Mutating a minibinder against a Paracoccus C-deglycosylation enzyme beta subunit

The target is the beta subunit of a C-deglycosylation enzyme from an unclassified Paracoccus.

Target sequence: MMTNVLLEAQSLVARPDGLAIGLRLPWYRSLPLSVIQLDGLRIDGSDIPGEKLRFELNGKLRPLAEMADLTGEYWFVQDSLVLVADHAVAAGGEHEVDVTLSFYPPYIADFRRKSRGIARMKAN

Starting binder: NKHKLKKVNKLIKEIEDLMAKEEVDLKKLQKIYSKVDKIIKLVEGKAPPPDPGIDKYLEKLSNEEKKQYANFMKEEALELKKRLEQ

Co-folded model of the target and the binder:
């Protein structure tokens, strides 16, 4: 669970509006959303541009670009953040998911932690 | 800087000792968490803010997940030590 935990196992879902994947914060403490940066998402080797990405947390689905402004909203270590991409996948299909994320704990100067999750999984 | 590094090395040794026990239970996990926070304070001069809900989350982890989380925290402590060595 904790080692290489960014990408949740078996979290790929085929949705009418694209695909969804579950992410867990790969830090030992909860962090505000404004210090999280999605570096990239690849599906089957194809880069998905950031403007095609949304995130779902705390019951709200929002464009990825809004994350940087959310200084008071936390991603708690117990919560899954659902990354939604405008990229269709067929239910039951197997796909390679490759996601990279950085964070900058505000209490550690000039510290960047980069985490990558890569796995093949079936779209539920 | 030498004084801070000595304190950080002691905290890392304590983390390693806690992890060497046959079982890493909730109390040990909480101690490790607190020691990483102390390392951050030594390195940066200020403590991280409170993290509400962390204790309830750690309590729900399986025994294997607790060991994995402890190892994760140790690795982060080692990265913080490297910052003092620069």
């Amino acid at each position: 669970m904790m080692t290489n935990v960014l990408l949740e196992a078996q979290s790929l879902v085929a949705r009418p509006d694209g695909l969804a994947i579950g992410l867990r914060l790969p830090w030992y403490r909860s962090l505000p959303l404004s210090v999280i940066q999605l570096d990239g998402l690849r599906i089957d080797g194809s880069d998905i541009p950031g403007e095609k990405l949304r995130f779902e947390l705390n019951g709200k689905l929002r464009p990825l670009a809004e994350m940087a402004d959310l200084t008071g909203e936390y991603w708690f270590v117990q919560d899954s953040l659902v990354l939604v991409a405008d990229h269709a996948v067929a239910a039951g299909g197997e796909h390679e998911v490759d996601v990279t994320l950085s964070f900058y704990p505000p209490y550690i100067a000039d510290f960047r932690r980069k985490s990558r999750g890569i796995a093949r999984m079936k779209a539920n | 800087n030498k004084h801070k590094l000595k304190k950080v090395n002691k905290l890392i040794k304590e983390i390693e000792d806690l992890m060497a026990k046959e079982e890493v239970d909730l109390k040990k996990l909480q101690k490790i968490y607190s020691k990483v926070d102390k390392i951050i304070k030594l390195v940066e001069g200020k403590a991280p803010p409170p993290d509400p809900g962390i204790d309830k989350y750690l309590e729900k982890l399986s025994n294997e997940e607790k060991k994995q989380y402890a190892n994760f925290m140790k690795e982060e402590a080692l990265e913080l030590k490297k910052r003092l060595e620069q």

All structures and binding outcomes here are predictions, with no measured affinities behind them.

Round 1. E65Y is predicted to impair binding. Binder E65, on helix 4, only grazes target M1 and M2, and the tyrosine finds no lasting contact. So little changes that the contacts don't explain the drop. The starting design remains the parent.

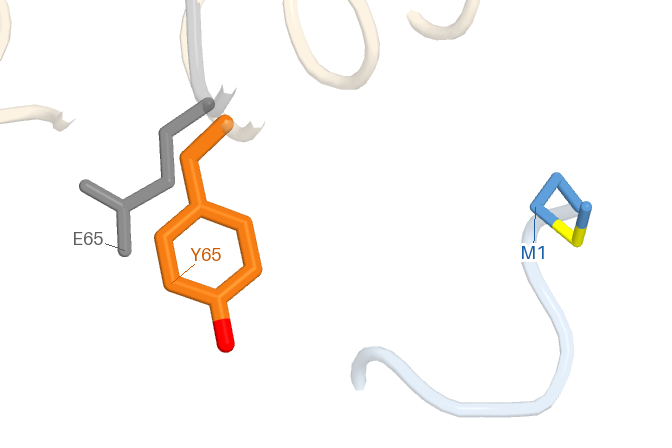
E65Y beside target M1, with the old side chain gray, the new one orange and target residues blue. In every panel, a dashed line is a polar contact in that particular model; the text follows the consensus of the predictions, so the two can differ.

Round 2. E76Y leaves computed binding about level, so the parent stays. On helix 4, E76 packs against target W27 and forms a salt bridge with target R113. Tyrosine packs against both and hydrogen bonds to the target's P26 backbone. Binder E79 takes over the salt bridge, which may offset the lost charge.

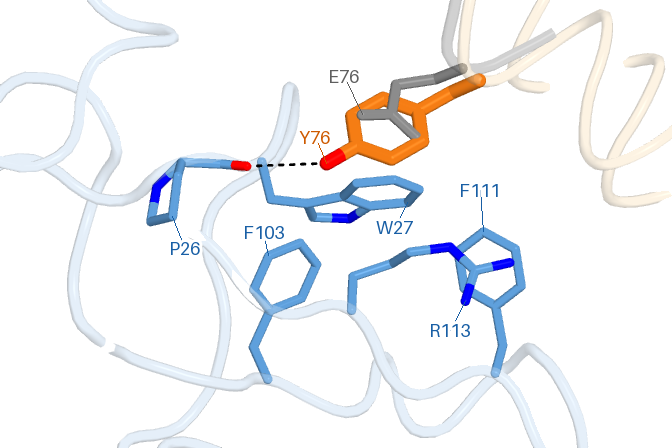
E76Y with target P26, W27, F111 and R113.

Round 3. G53T+E76Y makes no real difference to predicted binding and is not kept. On helix 3, threonine swaps the glycine's faint touch on target Q78 for packing on target F76. Binder Y76 now also reaches target M2 and Y28, but the binder's loop gives up some packing on target Y107 and S30. Gains and losses may cancel.

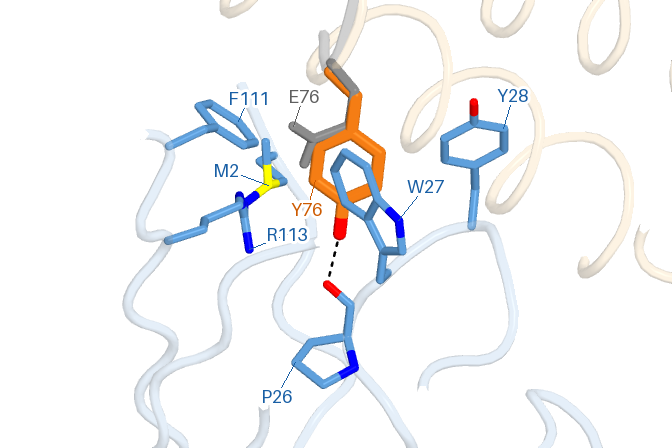
E76Y with target M2, P26, W27, Y28 and R113.

Round 4. With Y57V, computed binding goes down. Binder Y57, on helix 3, lies against target V77 and Q78 and hydrogen bonds to target R24. Valine keeps the packing but has neither the reach nor the hydroxyl for that bond, a likely cost.

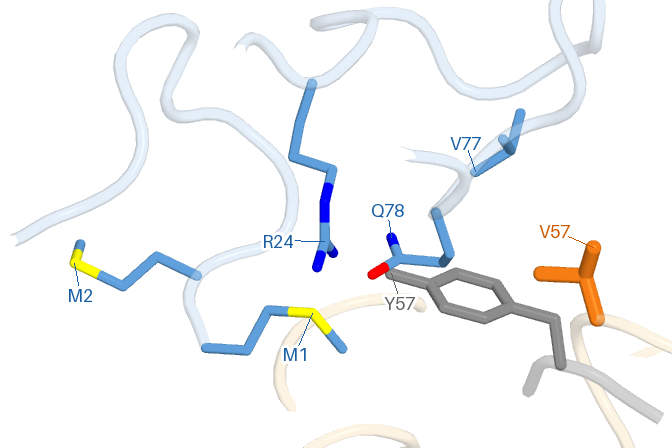
Y57V with target R24, V77 and Q78.

Round 5. E65N+M73W is predicted to impair binding severely. In the parent, E65 skims the target's N-terminus and M73, also on helix 4, rests on target Y28. The variant has no reliable docked arrangement, so its contacts can't be read. Tryptophan might crowd target Y28, but neither mutation can be singled out.

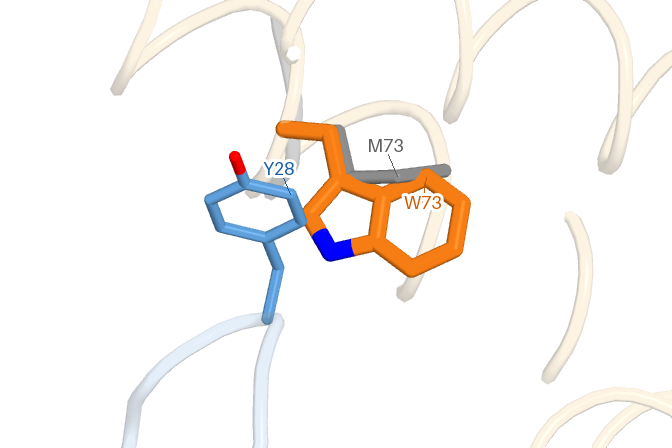
M73W near target Y28, with the variant overlaid on the parent's pose.

Round 6. Y57M lowers computed binding. Like valine, methionine packs on target V77 and Q78 without the hydrogen bond to target R24. A longer, flexible side chain is no remedy, which suggests that the tyrosine's ring or hydroxyl matters.

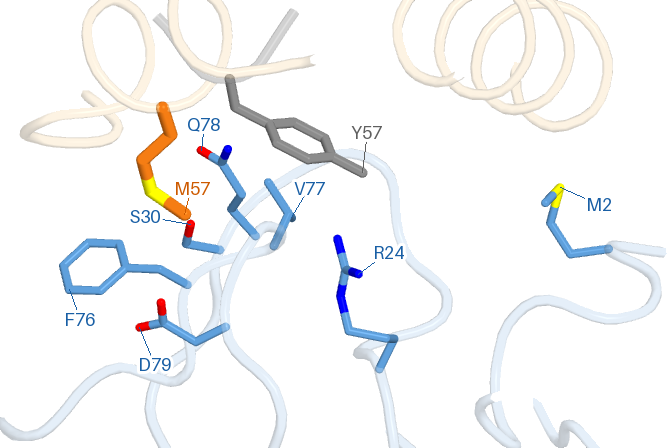
Y57M with target R24, V77 and Q78 among its neighbors.

Round 7. M73D sends computed binding sharply down. Aspartate still touches target Y28, but puts a charge where methionine offered a nonpolar surface, and probably pays to shed its water. Binder Y33 also loses its hold on target R29.

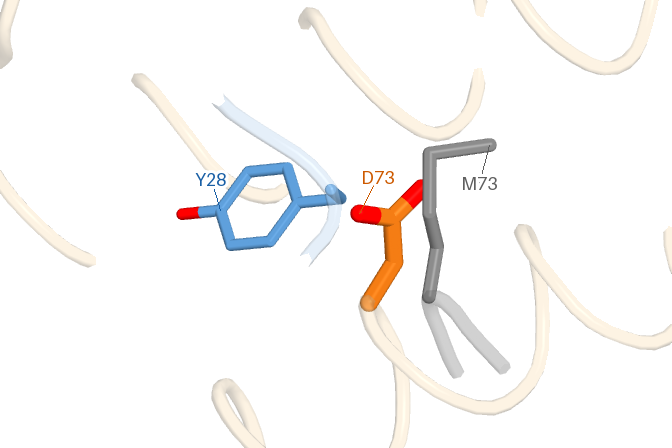
M73D next to target Y28.

Round 8. Predicted binding holds roughly steady with Y33I, which is not carried forward. Binder Y33, on helix 2, packs on target Y28 and R29 and hydrogen bonds to the latter. Isoleucine keeps only the Y28 contact. New packing by binder L80 on target I108 and F111 may compensate.

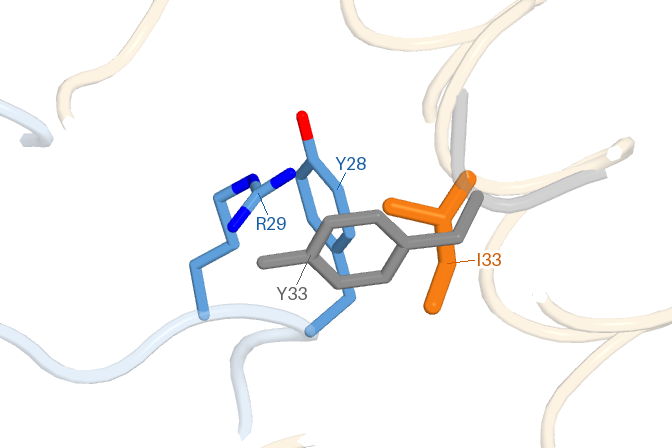
Y33I with target Y28 and R29.

Round 9. A47G is predicted to improve binding and becomes the parent. Alanine at this loop position has no stable target contact, and glycine just brushes target Y107, while binder K46 and Q68 lose packing. The contacts don't account for the gain; perhaps glycine allows a more comfortable backbone turn.

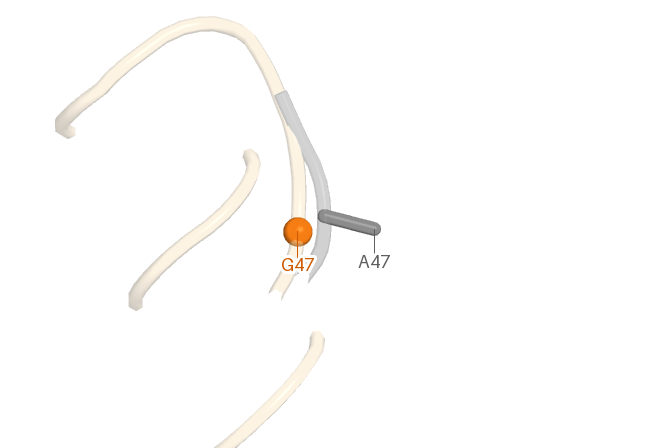
A47G, with no target residue near enough to show.

Round 10. Computed binding goes down with Y69W. Binder Y69, on helix 4, packs on target Y28 and hydrogen bonds to its backbone. Tryptophan keeps the packing and reaches target V77 but drops the bond, apparently a poor trade in this parent.

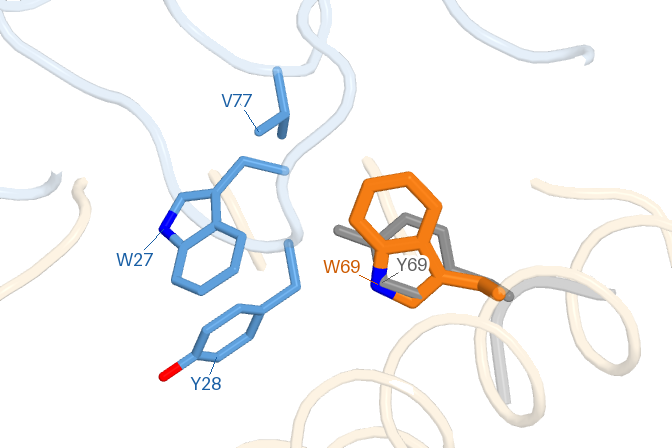
Y69W with target W27, Y28 and V77.

Round 11. V36I+F72A weakens predicted binding. On helix 2, isoleucine packs on target Y28 just as valine does. On helix 4, F72 covers target M2, P26, W27 and Y28, whereas alanine touches only target T3. Losing the ring is the likelier cause, though the pair doesn't isolate it.

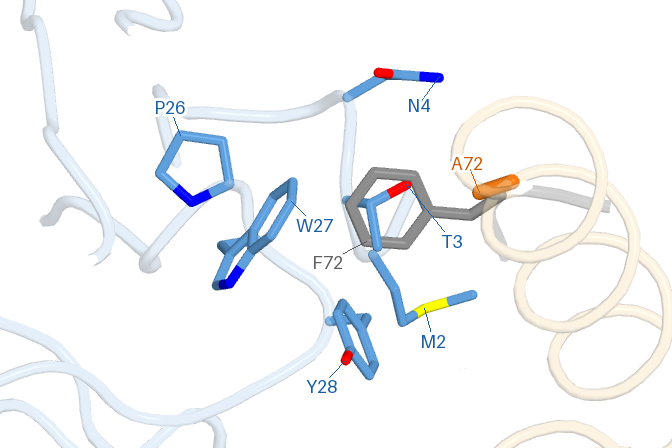
F72A with target M2, T3, P26, W27 and Y28.

Round 12. F72L+E75Q brings a large fall in computed binding. Leucine retains only target W27 from the phenylalanine's patch, and binder position 75 makes no sustained contact either way. Binder D37 and I40 also lose touch with target Y28. This again hints that the ring supports the interface, although E75Q could contribute.

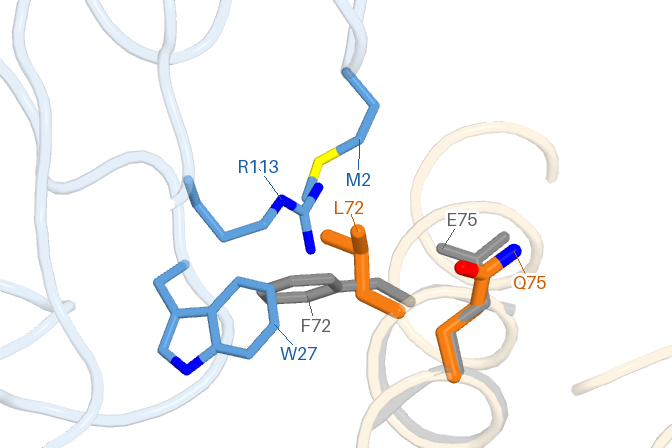
F72L+E75Q with target M2, W27 and R113, the parent overlaid on the new pose.

Round 13. D37E is predicted to impair binding. From helix 2, D37 both hydrogen bonds to target Y28 and pairs with target R29. Glutamate keeps only the salt bridge, and binder V36 and I40 come off Y28. Despite new contacts from helix 4, the extra methylene seems to spoil the fit.

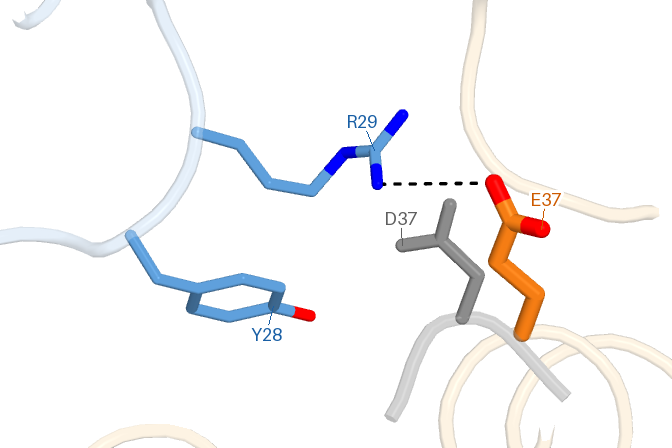
D37E with target Y28 and R29.

Round 14. Y33F makes computed binding go up sharply, and it joins A47G in the parent. Phenylalanine gives up the hydrogen bond to target R29 but, unlike isoleucine earlier, still packs on both target Y28 and R29. Binder K46, D51 and I54 gain packing, while some other contacts lapse. The ring appears useful and the hydroxyl dispensable, though the size of the gain is hard to explain.

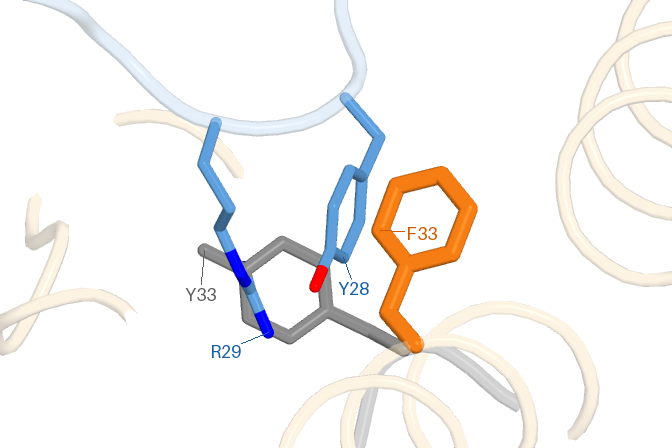
Y33F with target Y28 and R29.

Round 15. Q68Y+Y69W raises computed binding, and both mutations enter the parent. Q68 has no persistent contact, whereas tyrosine lies along target M2, T3, N4 and V5. Binder W69 trades a hydrogen bond to the target's W27 backbone for packing across target V5, P26, W27 and Y28, and binder E64 engages target M2. Y69W alone did worse in round 10, so its value may depend on Y68 or F33; Q68Y is never tested alone.

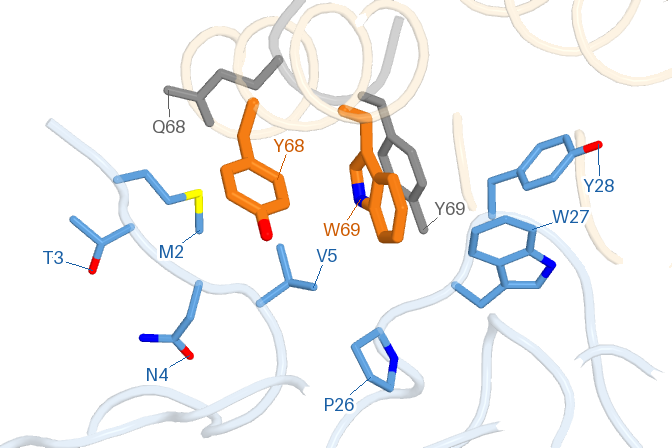
Q68Y+Y69W with target M2 through V5 and P26 through Y28.

Round 16. For I40L, computed binding goes down. Both isomers sit on helix 2 against target Y28, Y107 and I108, but with leucine, binder L80 and R83 lose contacts with target I108, D110 and F111. The different branching may shift how helix 4 sits.

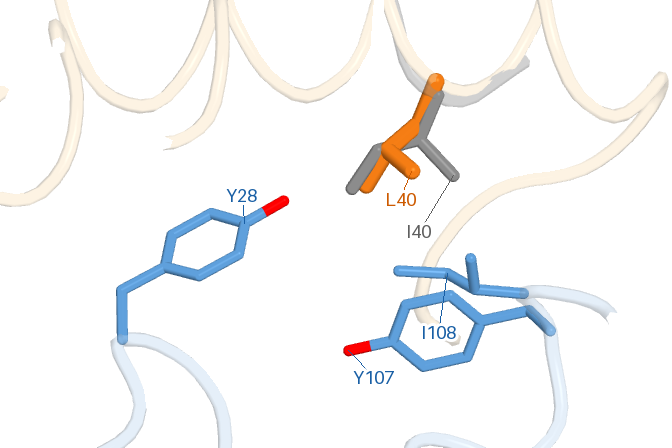
I40L with target Y28, Y107 and I108.

Round 17. K46V has little effect on predicted binding, and the parent stands. The loop lysine packs on target Y107, which valine hardly reaches. That contact was also absent from the improved design in round 9, so it looks optional.

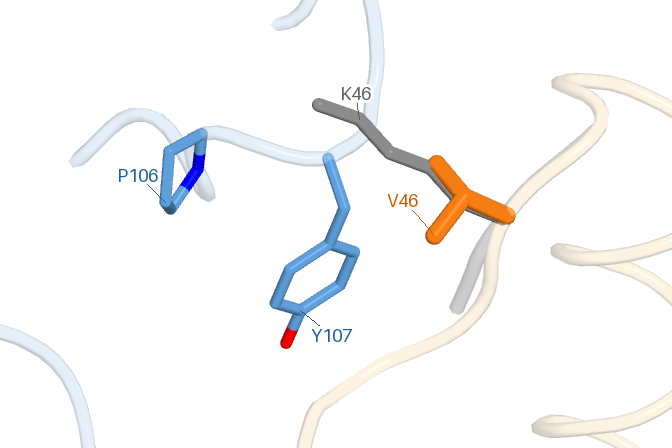
K46V with target P106 and Y107.

Round 18. P49I leaves computed binding essentially unchanged and is not adopted. The loop proline rests on target Y107, while isoleucine makes no consistent contact. Binder P50 picks up packing on target R29 as binder F33 and D51 lose it, suggesting that the loop can rearrange at little cost.

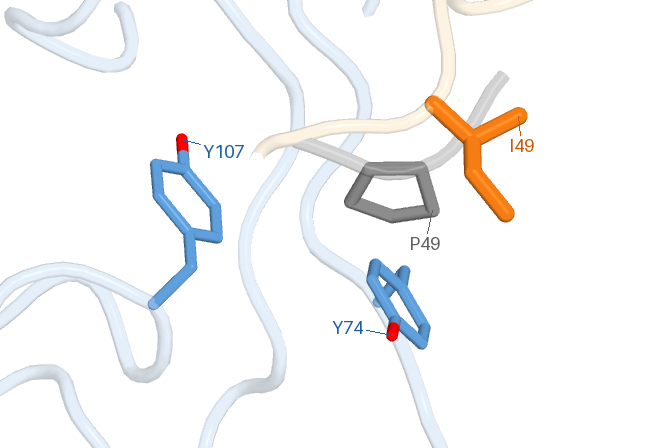
P49I with target Y74 and Y107.

The best design overall is Y33F+A47G+Q68Y+Y69W, predicted to bind far better than the start and with a confidently modelled interface.

Final binder: NKHKLKKVNKLIKEIEDLMAKEEVDLKKLQKIFSKVDKIIKLVEGKGPPPDPGIDKYLEKLSNEEKKYWANFMKEEALELKKRLEQ

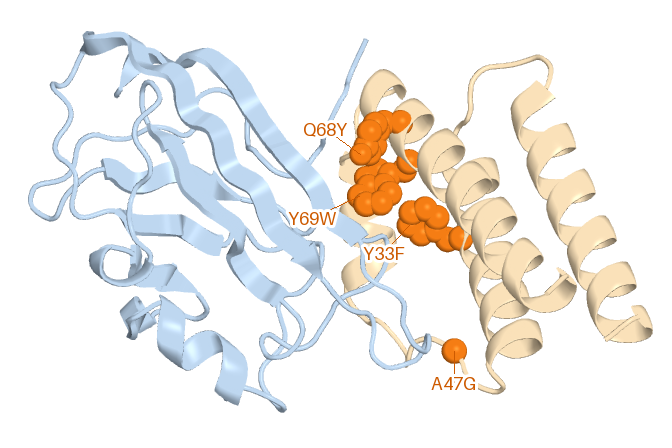
The final complex, with the target pale blue, the binder pale orange and the mutated side chains as orange spheres.

The predictions favor a binder that surrounds target Y28 and R29. On helix 2, that means phenylalanine at 33, nonpolar packing from V36, a short acid at 37 that serves both target residues, and isoleucine at 40 spanning target Y28, Y107 and I108. On helix 4, they favor methionine at 73 and aromatics at 68, 69 and 72, which together cover the target's N-terminus and its P26 to Y28 stretch. Y68 and W69 are supported only as a pair, and F72 only by double mutants.

At the edges, the models prefer glycine at binder position 47 and tyrosine at 57, although that tyrosine's bond to target R24 is absent from the final model. Binder positions 46, 49 and 76 tolerate the replacements tried. Binder E44, D51 and R83 hydrogen bond to the target's backbone but are never varied.

The changes predicted to hurt, and so worth avoiding, are aspartate at 73, a longer acid at 37, leucine at 40, aliphatic replacements at 57, tyrosine at 65 and, less certainly, a smaller side chain at 72 or a bulky one at 73.